Researcher: A lone tryptophan sits between a strand and a helix at this site on a Rad60/SUMO-like domain-containing protein from Citrus.

The target sequence is MEKSPDNIPDQHFINLVVKGQDNDPLYFEFRRDWEIKKLLITYCEKKDAQYGTFPFLINGNRFPHIRTPDQLGLKDGDEIVATFYAGGA

The starting 93-residue minibinder is GLSIEVRVLEDDGEPYFSVLISRRVGGRERYTLALPPASYVTEANARRVAERMLAIARRAAGLENDAELLAQLSRFLRDFEREVREHRRRAAQ

The two are predicted to dock like this:
Amino acid sequence: MEKSPDNIPDQHFINLVVKGQDNDPLYFEFRRDWEIKKLLITYCEKKDAQYGTFPFLINGNRFPHIRTPDQLGLKDGDEIVATFYAGGA
Amino acid sequence: GLSIEVRVLEDDGEPYFSVLISRRVGGRERYTLALPPASYVTEANARRVAERMLAIARRAAGLENDAELLAQLSRFLRDFEREVREHRRRAAQ
């Protein structure tokens, strides 16, 4: 009876893109108040890679993965870059 | 198309449920993650996640048929509860 979430703006979800060296970016809708680590783990799985093999950057800078999009200052449509593949090193 | 996956993933060895909704928008695949707010897994959290996931899928697909959504929700909750029980059984062994 109170299940009407679509009539409320999704202000808690933003669109983020994660772009790696394979030129095949993945587009995510993610909560602004969830740890970004969960999105990064999902990215790695979709790329058949273990979490921890890619450095991730926002505007060229590394960041703590326990931060939320709000804590990182991410806005709708922002990009996270998975840089060179470290290959487990 | 619209697809919905319920997966058990690990974060530093701690299991958690991840619900991934995949749909095509403008010829591009787009993902939506639905996670419980807590780091632990309970049936109440799993049910809440499944309900939210179906609400998101309803919005994304433009479905207005409540009977169809209720059928999808019932099946999804049943399958989700089974996955939670199986995960707990494996973790206890």

How do they meet?

Modeller: The binder's third strand pairs with the target strand at Y27 and E29, and binder L35 reaches that tryptophan, W34. All structures and outcomes here are computed, so experiments might show something different.

Researcher: Does the Y40D mutant gain or lose affinity compared with the start?

Modeller: It gains predicted affinity and becomes the running best. Neither side chain at this loop position holds a target contact. Target F13 trades binder T32 for A60, but the contacts don't clearly explain the gain.

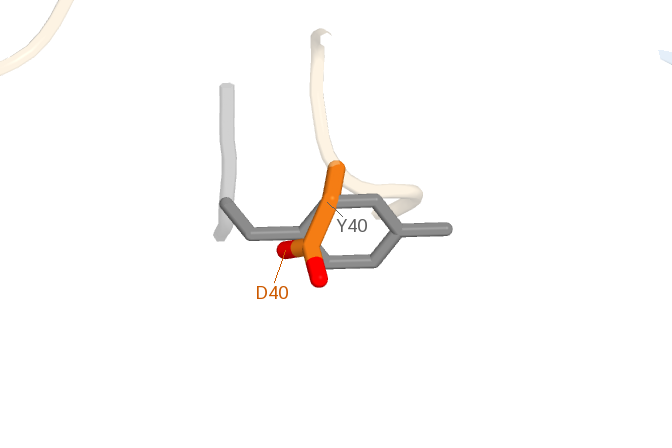
Y40D, with the old side chain gray and the new orange; target residues, otherwise blue, are too distant to appear. Each close-up shows one of several predicted models, with close polar atoms joined by dashes; the text follows the consensus of the predictions, so the two can differ.

Researcher: Is A60G deleterious to binding?

Modeller: Yes, it is predicted to be deleterious. This first-helix position loses its contact with target F13, and the pose shifts. Glycine removes the methyl group and may also loosen the helix.

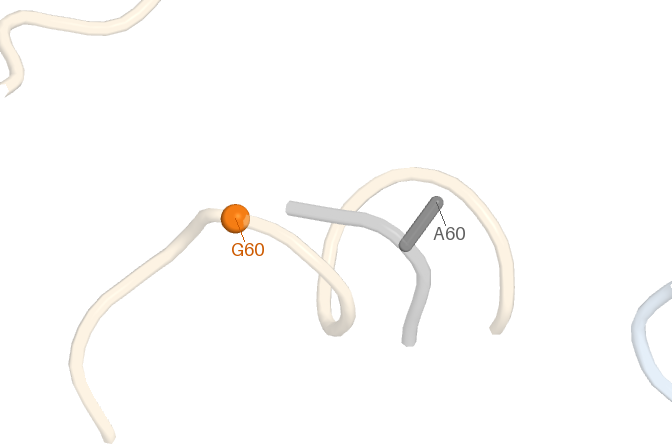
A60G, with the old binder laid onto the new pose and no target residue near enough to draw.

Researcher: Would dropping Y16K from the panel mean missing a better binder?

Modeller: No, predicted binding declines sharply. The second-strand tyrosine rests against target K38 and I41, whereas lysine finds no lasting partner, and binder D11 and D12 lose contacts with target K37. Positive charge probably suits this lysine-rich patch poorly.

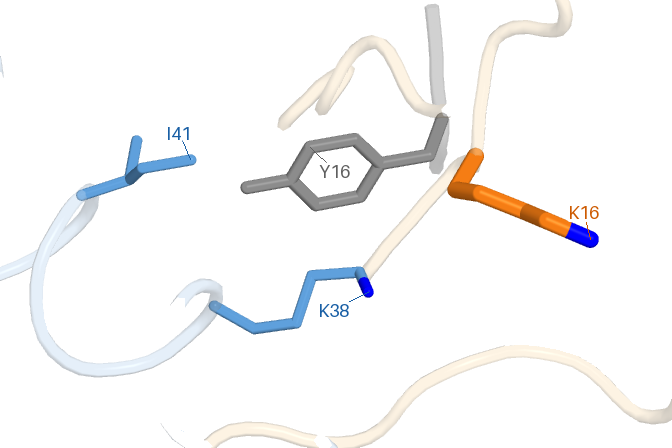
Y16K with target K38 and I41.

Researcher: Is E10F with Y31S and R59N an upgrade?

Modeller: No, a large predicted downgrade. Third-strand Y31 lies against target L26, F28 and K46 and forms backbone hydrogen bonds with Y27 and E29; serine only grazes Y27 in a shifted pose. Loop position 10 loses a faint touch on target I41, and helix position 59 leaves target D10. I suspect the lost tyrosine, but no edit is isolated.

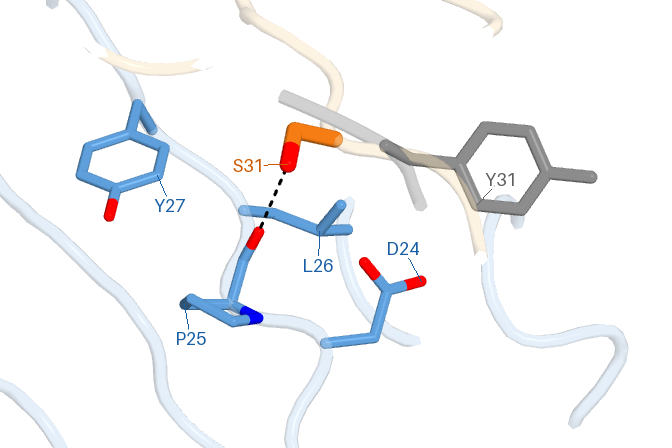
Y31S with target D24, P25, L26 and Y27, the old binder laid onto the new pose.

Researcher: Do L33I and P37V make this a weaker binder?

Modeller: Yes, far weaker in the prediction. L33 nestles among target F28, F30 and T42 and pairs its backbone with E29. In the shifted pose, isoleucine merely brushes target Y27, while V37, on the same strand, skims W34. Branching near the backbone may spoil the fit at 33, though either edit could be responsible.

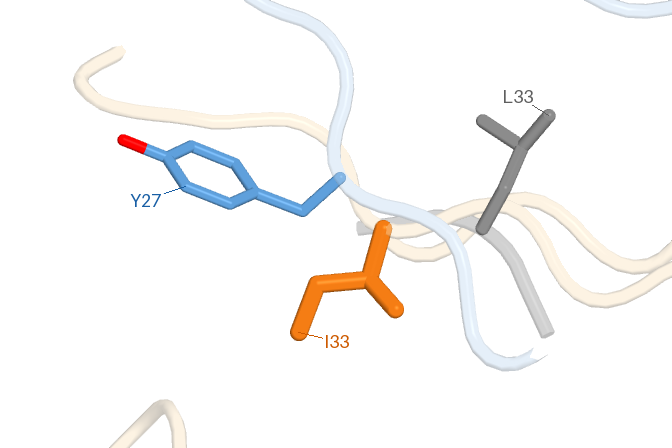
L33I with target Y27, the old binder laid onto the new pose.

Researcher: I only have budget for mutants that improve binding. Does L35Q qualify?

Modeller: It doesn't; computed binding goes down. This third-strand leucine touches target W34 and K38, and glutamine keeps only W34. A polar amide probably sits less comfortably between the ring and the lysine's hydrocarbon stem.

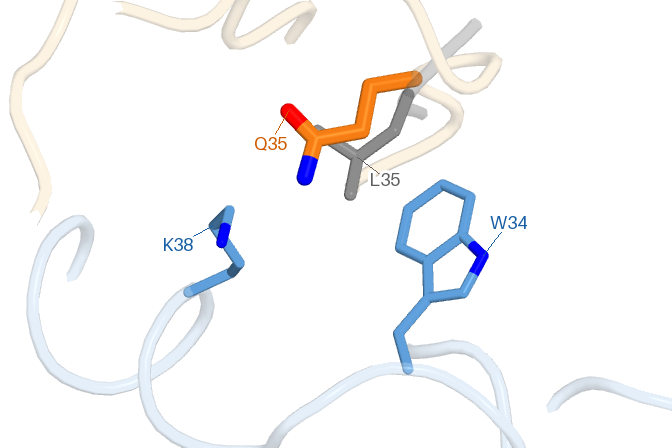
L35Q with target W34 and K38.

Researcher: Does R52K gain or lose affinity against the running best?

Modeller: Neither; predicted affinity is about the same, so R52 stays. Neither residue at this helix position engages the target steadily. The pose shifts, with contacts gained at binder T32 and L35 and lost at L33.

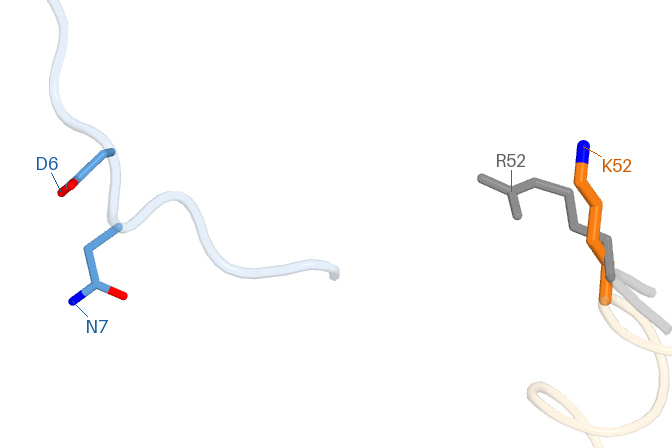
R52K with target D6 and N7.

Researcher: Is D12P with L33M deleterious?

Modeller: Yes, modelled binding suffers. Methionine keeps leucine's contacts and adds target L39, but proline removes the loop's salt bridge to target K37. That loss, or methionine's flexibility, may outweigh the extra contact.

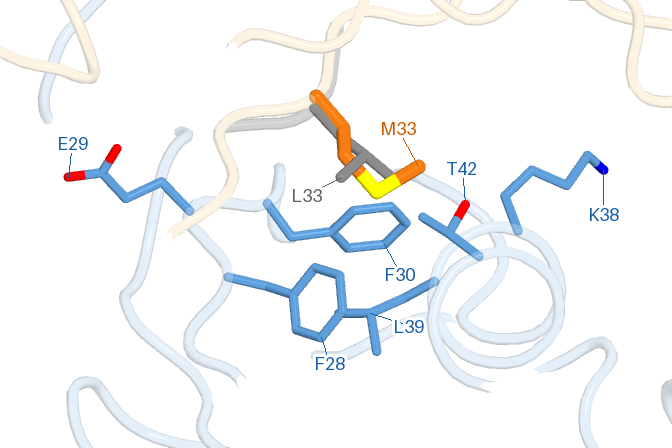
L33M with target F28, E29, F30, K38, L39 and T42.

Researcher: Would I miss a better binder by dropping the mutant with L9Q, Y31R and A60L?

Modeller: No, expected binding falls steeply. Beforehand, first-strand L9 meets target I41, Y31 holds the strand pairing and A60 meets target F13. The mutant has no reliable placement, so its contacts can't tell us which edit hurts.

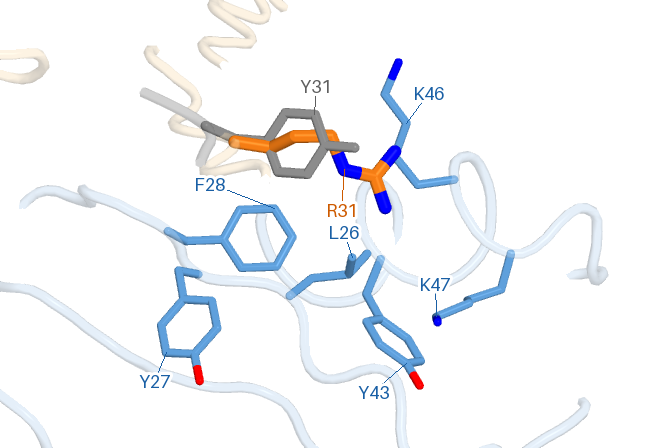
Y31R laid onto the earlier pose, with target L26, Y27, F28 and K46 among those drawn.

Researcher: Is A34M with R52E an upgrade?

Modeller: No, a predicted downgrade. Third-strand position 34 swaps a light touch on target W34 for contact with F13, while 52 stays unengaged. Binder E5 loses its salt bridge to target K46, and binder L33 trades target F28 for L39, which may explain the cost.

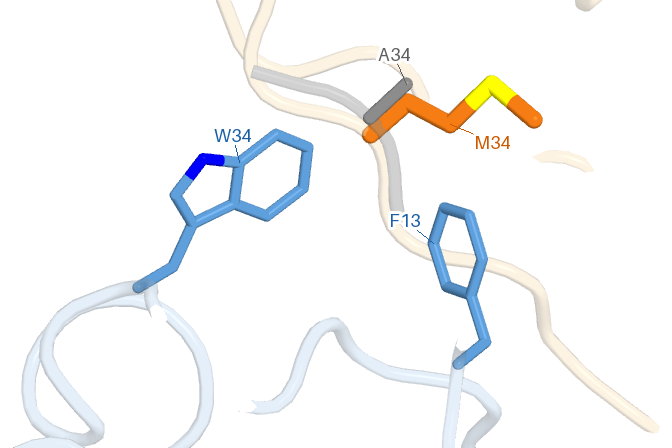
A34M with target F13 and W34.

Researcher: Could you tell me whether S22Q with I56N weakens binding?

Modeller: Yes, it is predicted to be weaker. Second-strand position 22 grazes target K46 either way. On the helix, I56 leans on target F13, which asparagine hardly reaches, so lost nonpolar contact is a plausible cause.

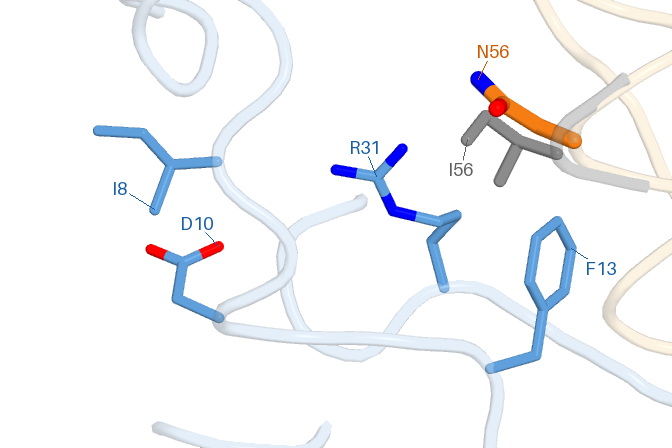
I56N with target I8, D10, F13 and R31.

Researcher: Does P36M with I56V qualify for my budget?

Modeller: It qualifies; predicted binding goes up, and both edits join Y40D in the running best. Valine keeps target F13 and adds Q11, while third-strand M36 brushes W34, where proline had no steady contact. Binder R52 also reaches target I8, though binder D12 loses its salt bridge. The credit can't be divided.

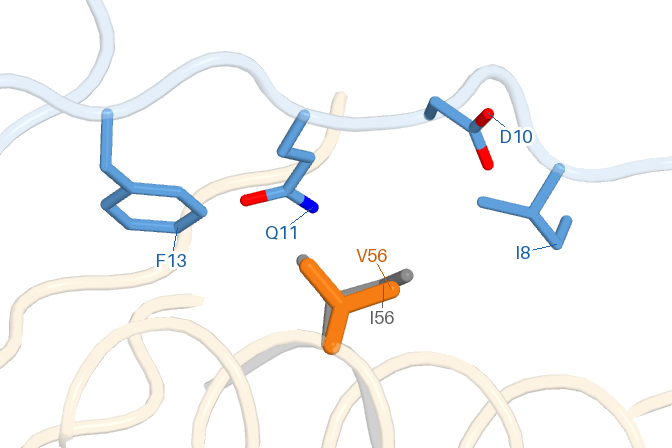
I56V with target I8, D10, Q11 and F13.

Researcher: Does L9I gain or lose affinity?

Modeller: It loses a great deal of predicted affinity. L9 has no stable contact in this running best, and isoleucine only skims target K38 and E45. Binder E29 leaves target L26, but such small changes hardly explain the drop.

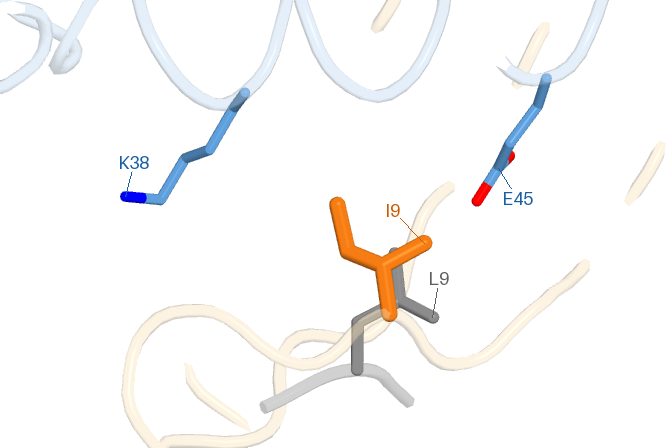
L9I with target K38 and E45.

Researcher: Is L9I together with Y16D and R28E deleterious?

Modeller: No, it is predicted to be advantageous, and all three enter the running best. I9 now settles against target K38 and I41. D16 replaces tyrosine's contact with K38 by a salt bridge, and binder E14 adds a backbone hydrogen bond to that lysine. Third-strand E28 rests on target Y27, as arginine did. Since L9I alone hurts, its effect or cost depends on its companions; perhaps the smaller aspartate makes room while matching the lysine's charge.

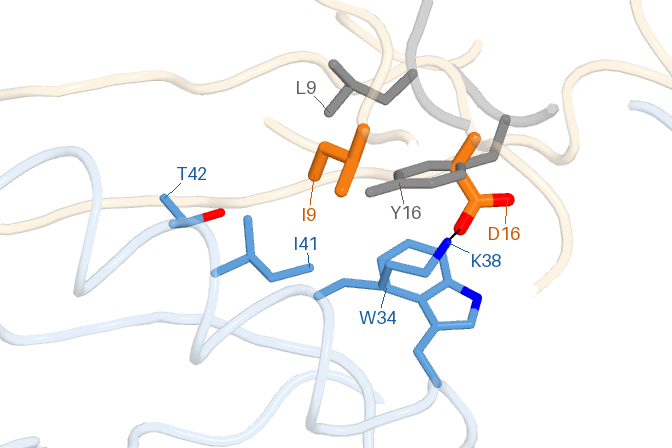
L9I and Y16D with target W34, K38, I41 and T42.

Researcher: If I drop the mutant with R7E, Y31E and T32S, do I miss a better binder?

Modeller: No, computed binding declines greatly, and no dependable pose emerges. First-strand R7 normally forms a salt bridge with target E45, and T32 hydrogen-bonds to target E29. Reversing that charge while removing Y31's ring probably undermines several supports at once.

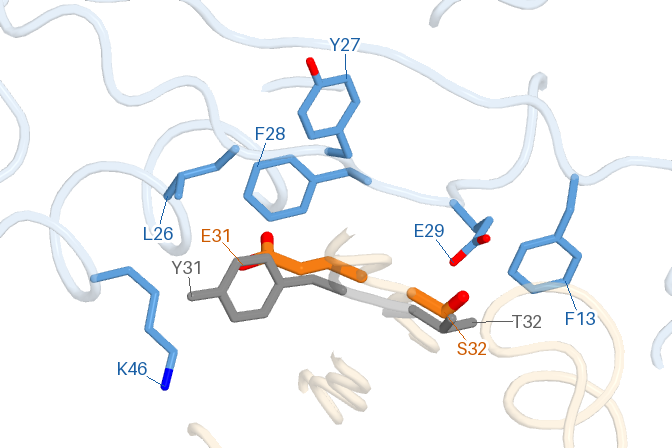
Y31E and T32S laid onto the earlier pose, with target F13, L26, Y27, F28, E29 and K46.

Researcher: Is R23I with Y31I an upgrade?

Modeller: No, a severe predicted downgrade, with the binder's placement uncertain. Isoleucine cannot make second-strand R23's salt bridge to target E29, and may be a poor substitute for Y31's broad ring. The two effects aren't separated.

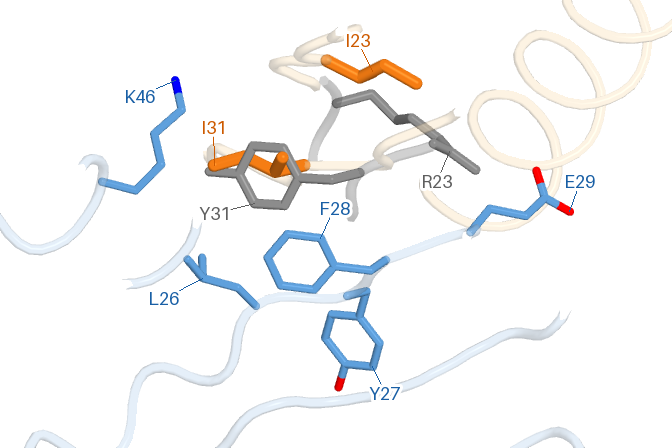
Y31I and R23I with target L26, Y27, F28, E29 and K46.

Researcher: Does I9Y make a weaker binder?

Modeller: Yes, much weaker as modelled. Tyrosine retains the contacts with target K38 and I41 and adds a hydrogen bond to T42, but binder E14 loses its backbone bond to K38. The bulky ring may disturb the neighbouring loop.

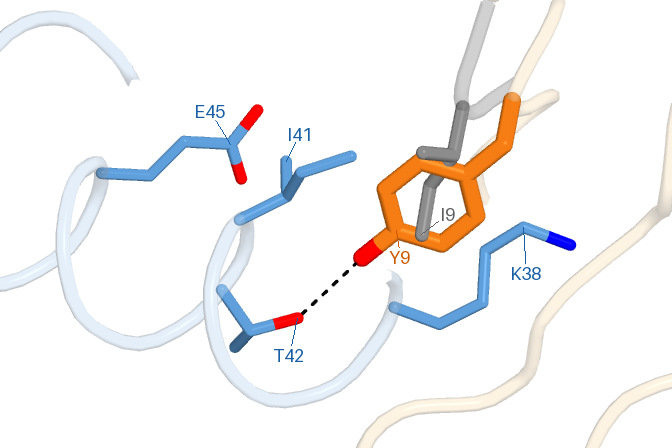
I9Y with target K38, I41, T42 and E45.

Researcher: Which design is best overall?

Modeller: The one carrying L9I, Y16D, R28E, P36M, Y40D and I56V. It is predicted to bind far better than the start, with a confidently modelled interface.

Its sequence is GLSIEVRVIEDDGEPDFSVLISRRVGGEERYTLALMPASDVTEANARRVAERMLAVARRAAGLENDAELLAQLSRFLRDFEREVREHRRRAAQ

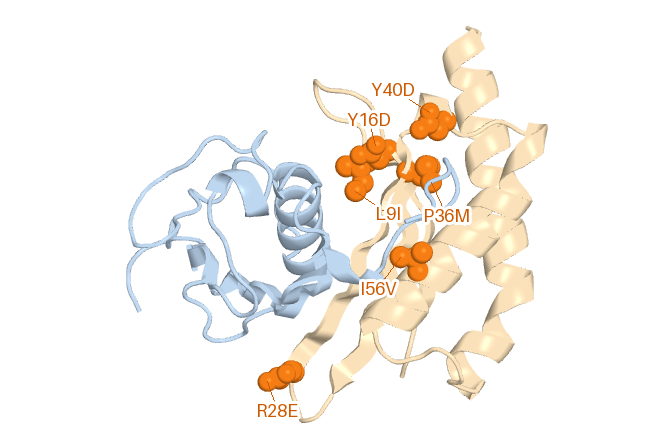
The final complex, with the target pale blue, the binder pale orange and side chains that differ from the start as orange spheres.

Researcher: What does this target want from a binder?

Modeller: The predictions favor a strand paired with target Y27 and E29, bearing large, mostly nonpolar side chains: Y31 against target L26, F28 and K46, L33 against F30, and L35 against F30, W34 and K38. Every replacement at 31 or 33 fares worse, though always alongside other edits. On the binder's helix, the predictions favor modest nonpolar residues, V56 and A60, over target F13.

Around that core they favor complementary charges. Binder E5, D11 and D16 meet target K46, K37 and K38, respectively, while binder R7 meets target E45, and binder R23 and R30 meet target E29.

They argue against lysine at binder position 16, glutamine at 35, glycine at 60 and tyrosine at 9. Isoleucine at 9 is favored only in company with D16 and E28, so judge each side chain in its surroundings.